# Side-chain changes in a nanobody against a DUF2141 protein

The target is a DUF2141 domain-containing protein from the Bacteroidota/Chlorobiota group.

Target sequence: MKRQFLSILFLLFFVGVFSQTHSLTLEIKGCDNSGGNLMIAGFKGAKDFNKKENSAFNKSEKVENSTLKLSFHNIEEGDYAIAIYHDQNLDNKLNLNQIGIPIEGFGFSGNYSIFKRPKFKDCSFTIRNDTTIVINMHYLWN

Starting nanobody, numbered sequentially along the chain: EVQLVESGGGLVQAGGSLRLSCVASGITISNSILAWYRQPPGNERDWVATIIKDEIEYADSVKGRFTVSRDNAKNTLYLQMNSLEPEDTATYYCWDFRLDIWGQGTLVTVSS

Folding the sequences together gives this model.
Amino acid sequence: MKRQFLSILFLLFFVGVFSQTHSLTLEIKGCDNSGGNLMIAGFKGAKDFNKKENSAFNKSEKVENSTLKLSFHNIEEGDYAIAIYHDQNLDNKLNLNQIGIPIEGFGFSGNYSIFKRPKFKDCSFTIRNDTTIVINMHYLWN
Amino acid sequence: EVQLVESGGGLVQAGGSLRLSCVASGITISNSILAWYRQPPGNERDWVATIIKDEIEYADSVKGRFTVSRDNAKNTLYLQMNSLEPEDTATYYCWDFRLDIWGQGTLVTVSS
């Protein structure tokens, strides 16, 4: 056998490195049971979180209870921040210039202030294994 | 189109006062969560104050010197700044929480 054939065969036996992925479970509390959907998005890193663009995962979930529990699968390890937006009017738009319409609810992961613009570093958490986090909703105009 | 437009910045001596305005169009400020931020030269934007309904929270560095108010008829948010210090030198921005939009900013320079 030629030595080149053994070299090619050795490369074909390379053991692949697993891409570590995990489940993320969200327990979302304090939902206003007035109907509508929660718009849930997870962001990997500050750039995407601060712009609310290019989510790593997202889901829309109908609000039927004050507490929702849902899961995301195959999430890569890393630092994430989650933003939740309650679309109570089901129009996927902010209701600008409308008077008397309920203010939409929001929630973020981590330890942030409702008085400040949420930053990734204040909202971030680490996924290194199957992870459960709790997010509280806020409705500041109720 | 939604816009926030700040004005009222300028040069003032330490101990002086200024009133900043943020005029909103395309939104109604009485239904908004609004904040003032400032960006000192060469630094990141720092939180100054937030108004939610009738509740106002201030950064510790400005408590007792700065006052936030609204004029709903003019759709305008105000920041009254008293007892100004050189450390208050910054570009001041208003920010809308729901839309995550900023005004263009107004520069305040406090000379010693």

All structures, and all judgments of whether a change strengthens, weakens or preserves binding, are computed rather than measured.

## CDR1 and CDR2 beside target Phe115 and Trp141

The first step is Thr50Arg in the binder's CDR2, where threonine lies against target Phe115 and hydrogen-bonds to its backbone. The predicted verdict is a large loss. The variant cannot be placed reliably on the target. Arginine is probably too long for this close contact, and it brings positive charge near target Lys116 and Arg117.

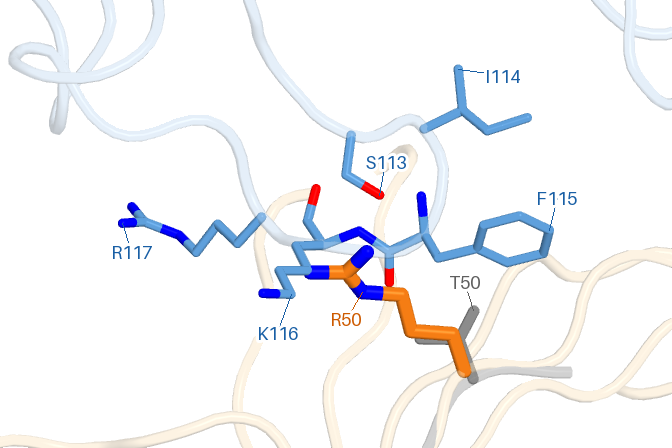
Thr50Arg, laid onto the earlier pose beside target Phe115, Lys116 and Arg117, with the old side chain gray, the new one orange and target residues blue. In every panel, a dashed line is a polar contact in that particular model; the text follows the consensus of the predictions, so the two can differ.

The next step combines Ile33Gln in CDR1 with Lys53Gly in CDR2. Ile33 touches target Leu140 and Trp141, while Lys53 rests on Trp141 and hydrogen-bonds to the backbone of target Asn142. Following these changes, the binder is expected to bind far less tightly. Again no dependable pose emerges. A polar group at a hydrophobic patch and the removal of the lysine side chain could each be responsible.

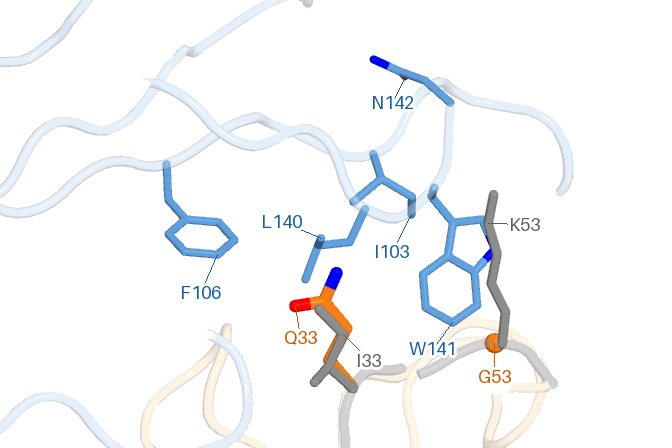
Ile33Gln and Lys53Gly, laid onto the earlier pose near target Leu140, Trp141 and Asn142.

Asn31Tyr replaces a CDR1 residue that only grazes target Trp141. In its presence, predicted binding is enhanced, and the variant becomes the running best. Tyrosine reaches target Gly100, Pro102 and Trp141, and binder Ile52 also gains contact with Trp141. The broad ring probably covers nonpolar surface that asparagine leaves exposed.

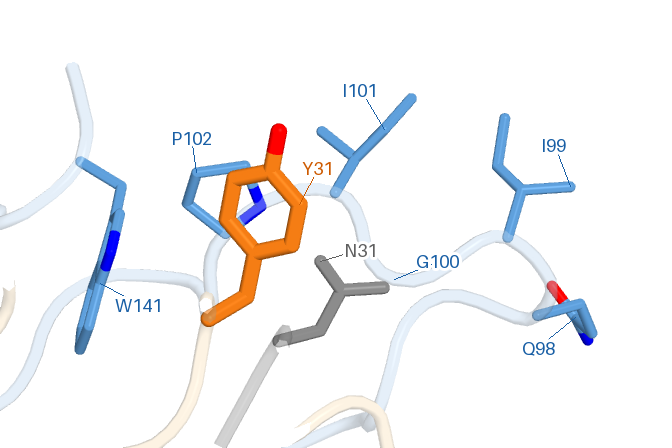
Asn31Tyr with target Gly100, Pro102 and Trp141.

## The three CDRs and the target's hydrophobic surface

Gly26Ala in CDR1, Lys53Leu in CDR2 and Leu99Ile in CDR3 come together. Gly26 brushes target Leu96, and Leu99 sits against it. Lys53 touches target Trp141 and here hydrogen-bonds to the Leu140 backbone. The computed verdict is a loss, and the changes are dropped. Binder Ile99 keeps the Leu96 contact, but Ala26 makes no stable contact and Leu53 only skims Trp141. Binder Arg98 gains target Pro102, while Tyr31 loses its packing. Leucine cannot supply lysine's side-chain hydrogen bond, which may contribute, though no change is isolated.

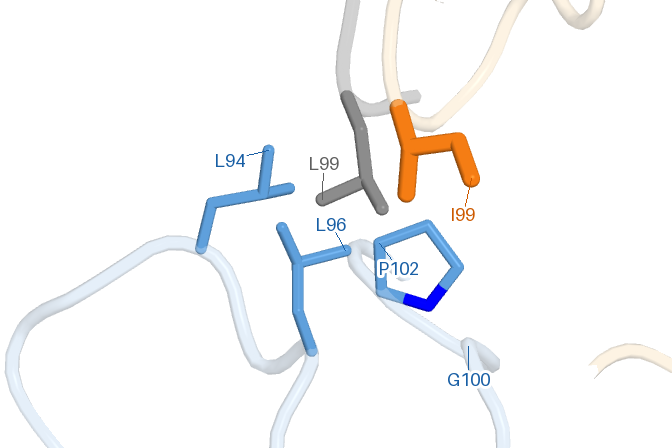
Leu99Ile near target Leu94 and Leu96.

Ile29Val and Ile52Val each remove a methyl group. Ile29, in CDR1, has no lasting target contact, whereas Ile52, in CDR2, touches target Ile114, Phe115, Leu140 and Trp141. The resulting binder is predicted to bind about as tightly as the running best, which stays in place. Val29 remains unengaged, Val52 retains only Phe115, and binder Leu99 leaves target Leu96. The contacts do not explain why this costs so little.

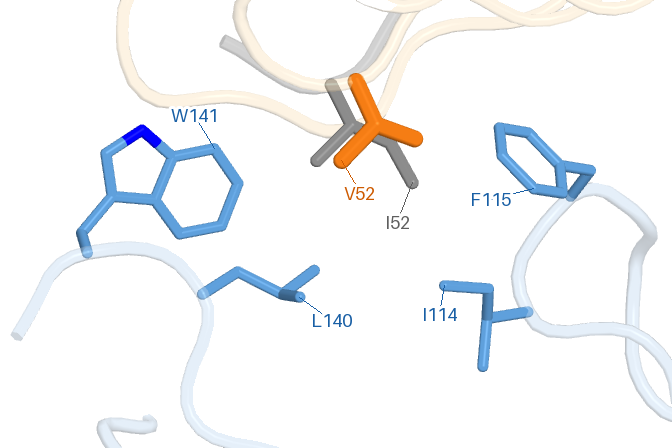
Ile52Val with target Ile114, Phe115, Leu140 and Trp141.

The following step makes Ile33Phe, Glu55Lys and Arg98Ala. Ile33 meets target Phe106, Leu140 and Trp141. Glu55, in CDR2, meets target Phe115, and Arg98, in CDR3, meets target Leu94 and Ile103. With these changes, modelled binding appears enhanced, and all three are carried forward. Phe33 now lies against Phe115, Lys55 has no regular partner, and Ala98 lightly touches target Leu96. Binder Tyr31, Ile52 and Phe97 also shed some contacts. Aromatic pairing or the removal of charges from nonpolar surfaces may help, but the contacts offer no clear explanation.

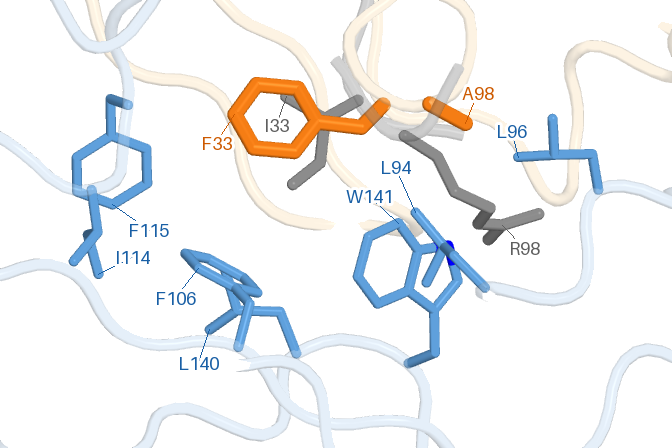
Ile33Phe and Arg98Ala with target Leu94, Leu96, Phe106, Phe115 and Trp141.

Ala98Ser adds a hydroxyl to the CDR3 residue that grazes target Leu96. The predicted verdict is neutral, and alanine stays. Serine makes no persistent contact, suggesting that the light touch of alanine contributes little.

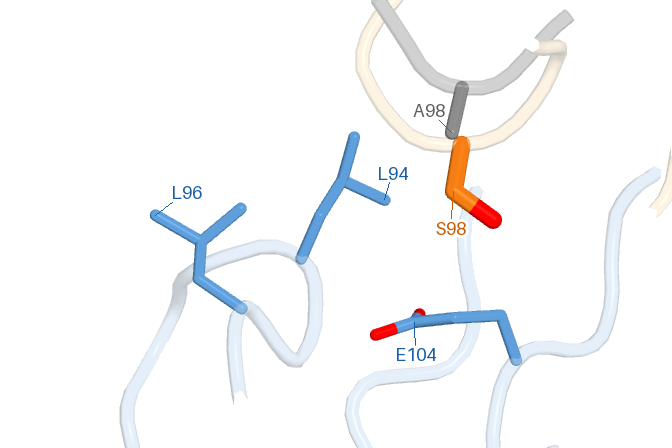
Ala98Ser near target Leu94, Leu96 and Glu104.

Thr28Val, Lys55Arg and Phe97Leu form the next step. Thr28, in CDR1, brushes target Ile99, and Lys55 is unengaged. Phe97, in CDR3, rests on the target's strand residues Phe106 and Phe108. This binder is expected to bind less tightly and is set aside. Val28 packs against Ile99 and forms a hydrogen bond between their backbones, Arg55 reaches target Phe115, and Tyr31 gains target Ile101. However, Leu97 loses Phe108 and binder Phe33 loses Phe115. The lost aromatic contacts may outweigh the additions.

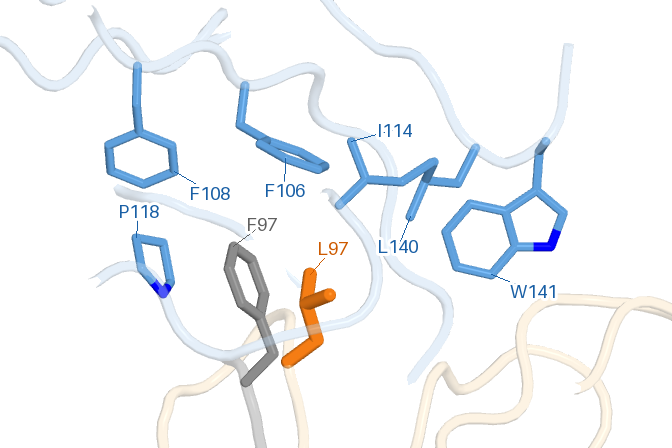
Phe97Leu with target Phe106 and Phe108.

Ser32Arg is then paired with Ile52Val. Ser32, in CDR1, makes marginal contact with target Trp141, and Ile52 touches target Phe115 and Leu140. In the presence of both, predicted binding is enhanced, giving a new running best. Arg32 still only skims Trp141, Val52 settles against Leu140 and Trp141, and binder Phe33 gains target Phe106. The smaller valine may let neighboring groups fit better. It was part of a neutral pair earlier, however, so neither change can take sole credit.

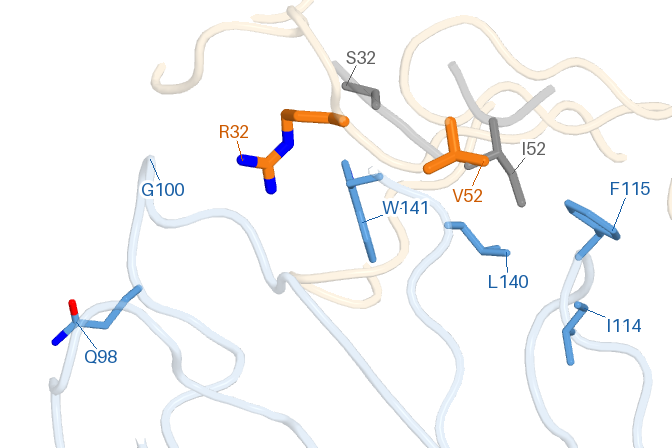
Ser32Arg and Ile52Val with target Phe115, Leu140 and Trp141.

## The target's Phe115–Arg117 loop

Thr50Phe replaces the threonine that touches target Phe115 and hydrogen-bonds to its backbone. The computed verdict is a large loss, so Thr50 remains. No trustworthy pose is found. Phenylalanine and arginine are both much larger than threonine and lack its hydroxyl, which suggests that this site needs a compact hydrogen-bonding residue.

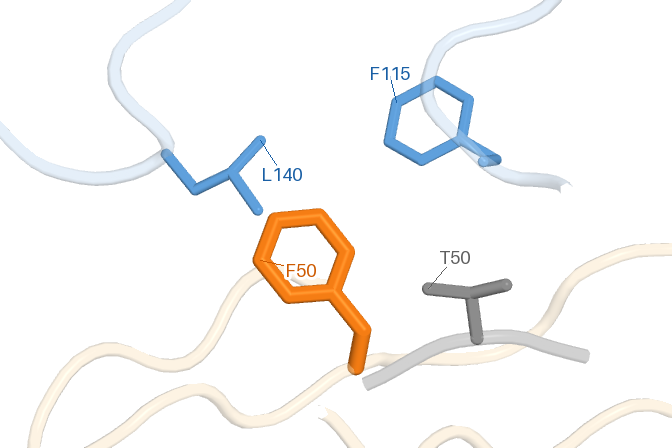
Thr50Phe near target Phe115 and Leu140.

Asp100Leu changes the binder's CDR3 aspartate, which forms a salt bridge with target Arg117. Following this change, binding is predicted to be much weaker, and the aspartate is kept. The variant's placement is uncertain. Leucine probably leaves Arg117 without a countercharge where binder Trp95 and Trp102 lie against it.

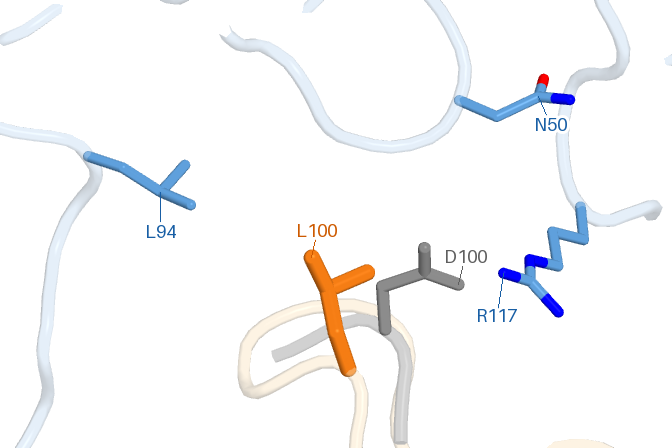
Asp100Leu near target Asn50, Leu94 and Arg117.

## The surface around target Leu140 and Trp141

Val52Gly removes the side chain that contacts target Leu140 and Trp141. Modelled binding appears greatly diminished, and valine stays. Gly52 holds no contact, and binder Tyr31, Phe33 and Lys53 all lose interactions with Trp141, although framework Trp47 gains target Phe115. Since both isoleucine and valine serve here, a branched hydrophobic group probably supports the surrounding contacts.

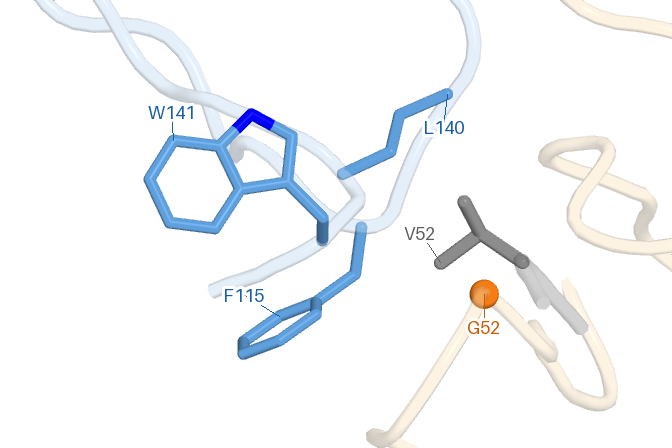
Val52Gly with target Phe115, Leu140 and Trp141.

Phe33Trp comes with Lys55Arg. Phe33 touches target Phe106, Phe115, Leu140 and Trp141, while Lys55 has no stable partner. The predicted verdict is a large loss, and neither change is retained. Trp33 gains target Ile114 but loses Trp141, and Arg55 reaches Phe115. Binder Tyr31 loses its backbone hydrogen bond to Trp141, and Trp95 leaves target Lys116. The larger ring may push its neighbors out of position, but Arg55, also present in an earlier loss, could share the blame.

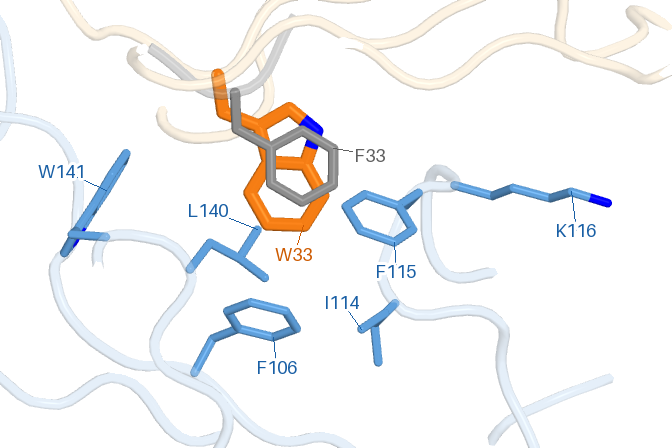
Phe33Trp with target Phe106, Ile114, Phe115, Leu140 and Trp141.

The next step makes Tyr31Asn, Arg32Lys and Lys55Asp. Tyr31 hydrogen-bonds through its backbone to target Trp141, Arg32 grazes that residue, and Lys55 remains free. This binder is expected to bind far less tightly and is discarded. None of the new residues maintains a target contact. The result agrees with the earlier benefit of tyrosine, which may help position the CDR1 backbone, though the other changes may also contribute.

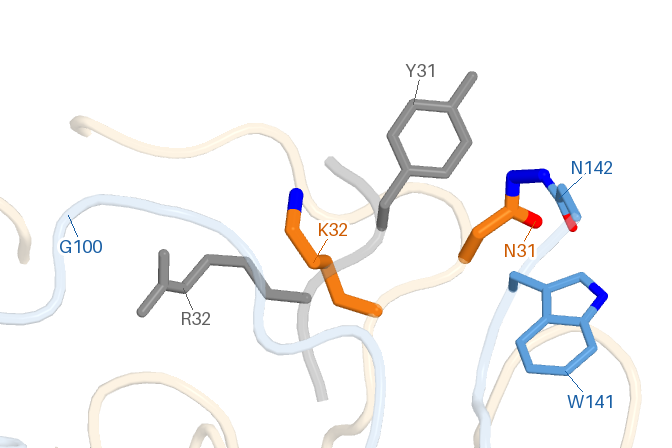
Tyr31Asn and Arg32Lys near target Gly100, Trp141 and Asn142.

## CDR3 beside target Ile103 and Phe106

Ala98Thr enlarges a residue that now touches target Ile103. In its presence, predicted binding is essentially unaffected, and alanine is retained. Threonine contacts target Leu94 and Leu96 instead. Alanine, serine and threonine thus seem interchangeable here.

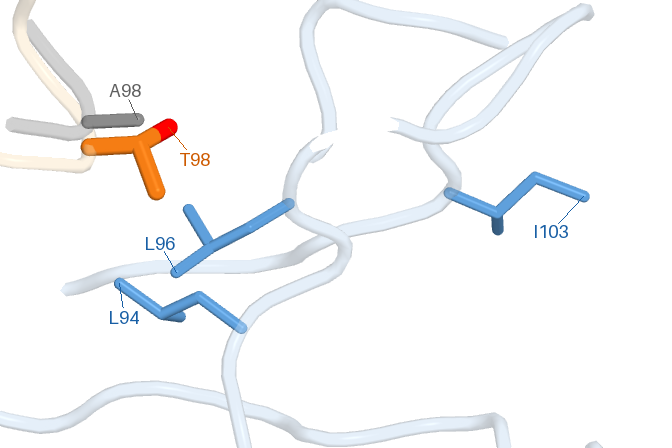
Ala98Thr with target Leu94, Leu96 and Ile103.

Ile27Ser is combined with Phe97Gln. Ile27, in CDR1, brushes target Ile99, while Phe97 nestles among target Tyr85, Ile103, Phe106, Phe108 and Trp141. The computed verdict is a large loss, and the running best stands. Ser27 disengages and Gln97 only skims Phe106. Binder Arg32 gains target Gly100, but Phe33 loses Trp141. A polar amide in place of the ring is the likelier cause, although neither replacement of Phe97 is tested alone.

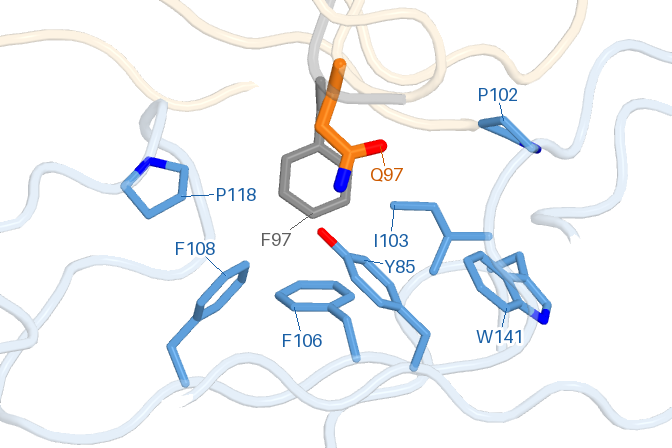
Phe97Gln with target Tyr85, Ile103, Phe106, Phe108 and Trp141.

## The interface as a whole

The best design carries Asn31Tyr, Ser32Arg, Ile33Phe, Ile52Val, Glu55Lys and Arg98Ala. It is predicted to bind far better than the starting nanobody, with a confidently modelled interface.

Final sequence: EVQLVESGGGLVQAGGSLRLSCVASGITISYRFLAWYRQPPGNERDWVATIVKDKIEYADSVKGRFTVSRDNAKNTLYLQMNSLEPEDTATYYCWDFALDIWGQGTLVTVSS

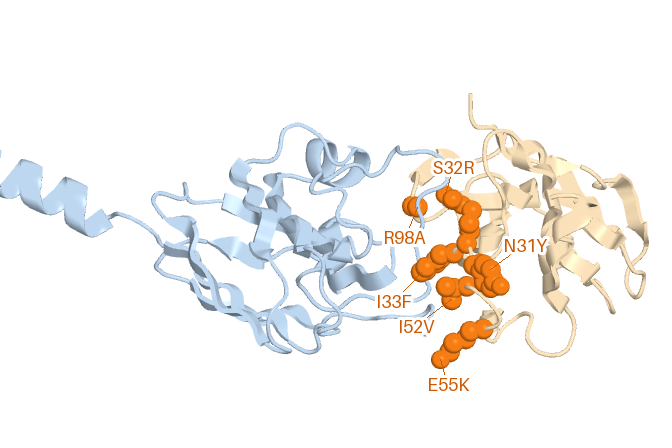
The final complex, with the target pale blue, the binder pale orange and side chains that differ from the start as orange spheres.

At the target's Phe115–Arg117 loop, the predictions favor a compact hydrogen-bonding threonine at binder position 50 and an aspartate at 100 to pair with Arg117. Binder Tyr37, Trp47, Glu57, Trp95 and Trp102 also contact this loop but are never varied.

On the hydrophobic surface around target Phe106, Phe108, Leu140 and Trp141, the predictions favor tyrosine at binder position 31 and valine or isoleucine at 52. Evidence from combined changes also supports phenylalanine at 33 and 97 and lysine at 53. Position 98 accepts several small residues, while the individual value of Arg32 and Lys55 remains unresolved.

The predictions argue against bulky residues at 50, loss of the negative charge at 100 and glycine at 52. Less certainly, they disfavor glutamine or tryptophan at 33, glycine or leucine at 53, and loss of the aromatic ring at 97.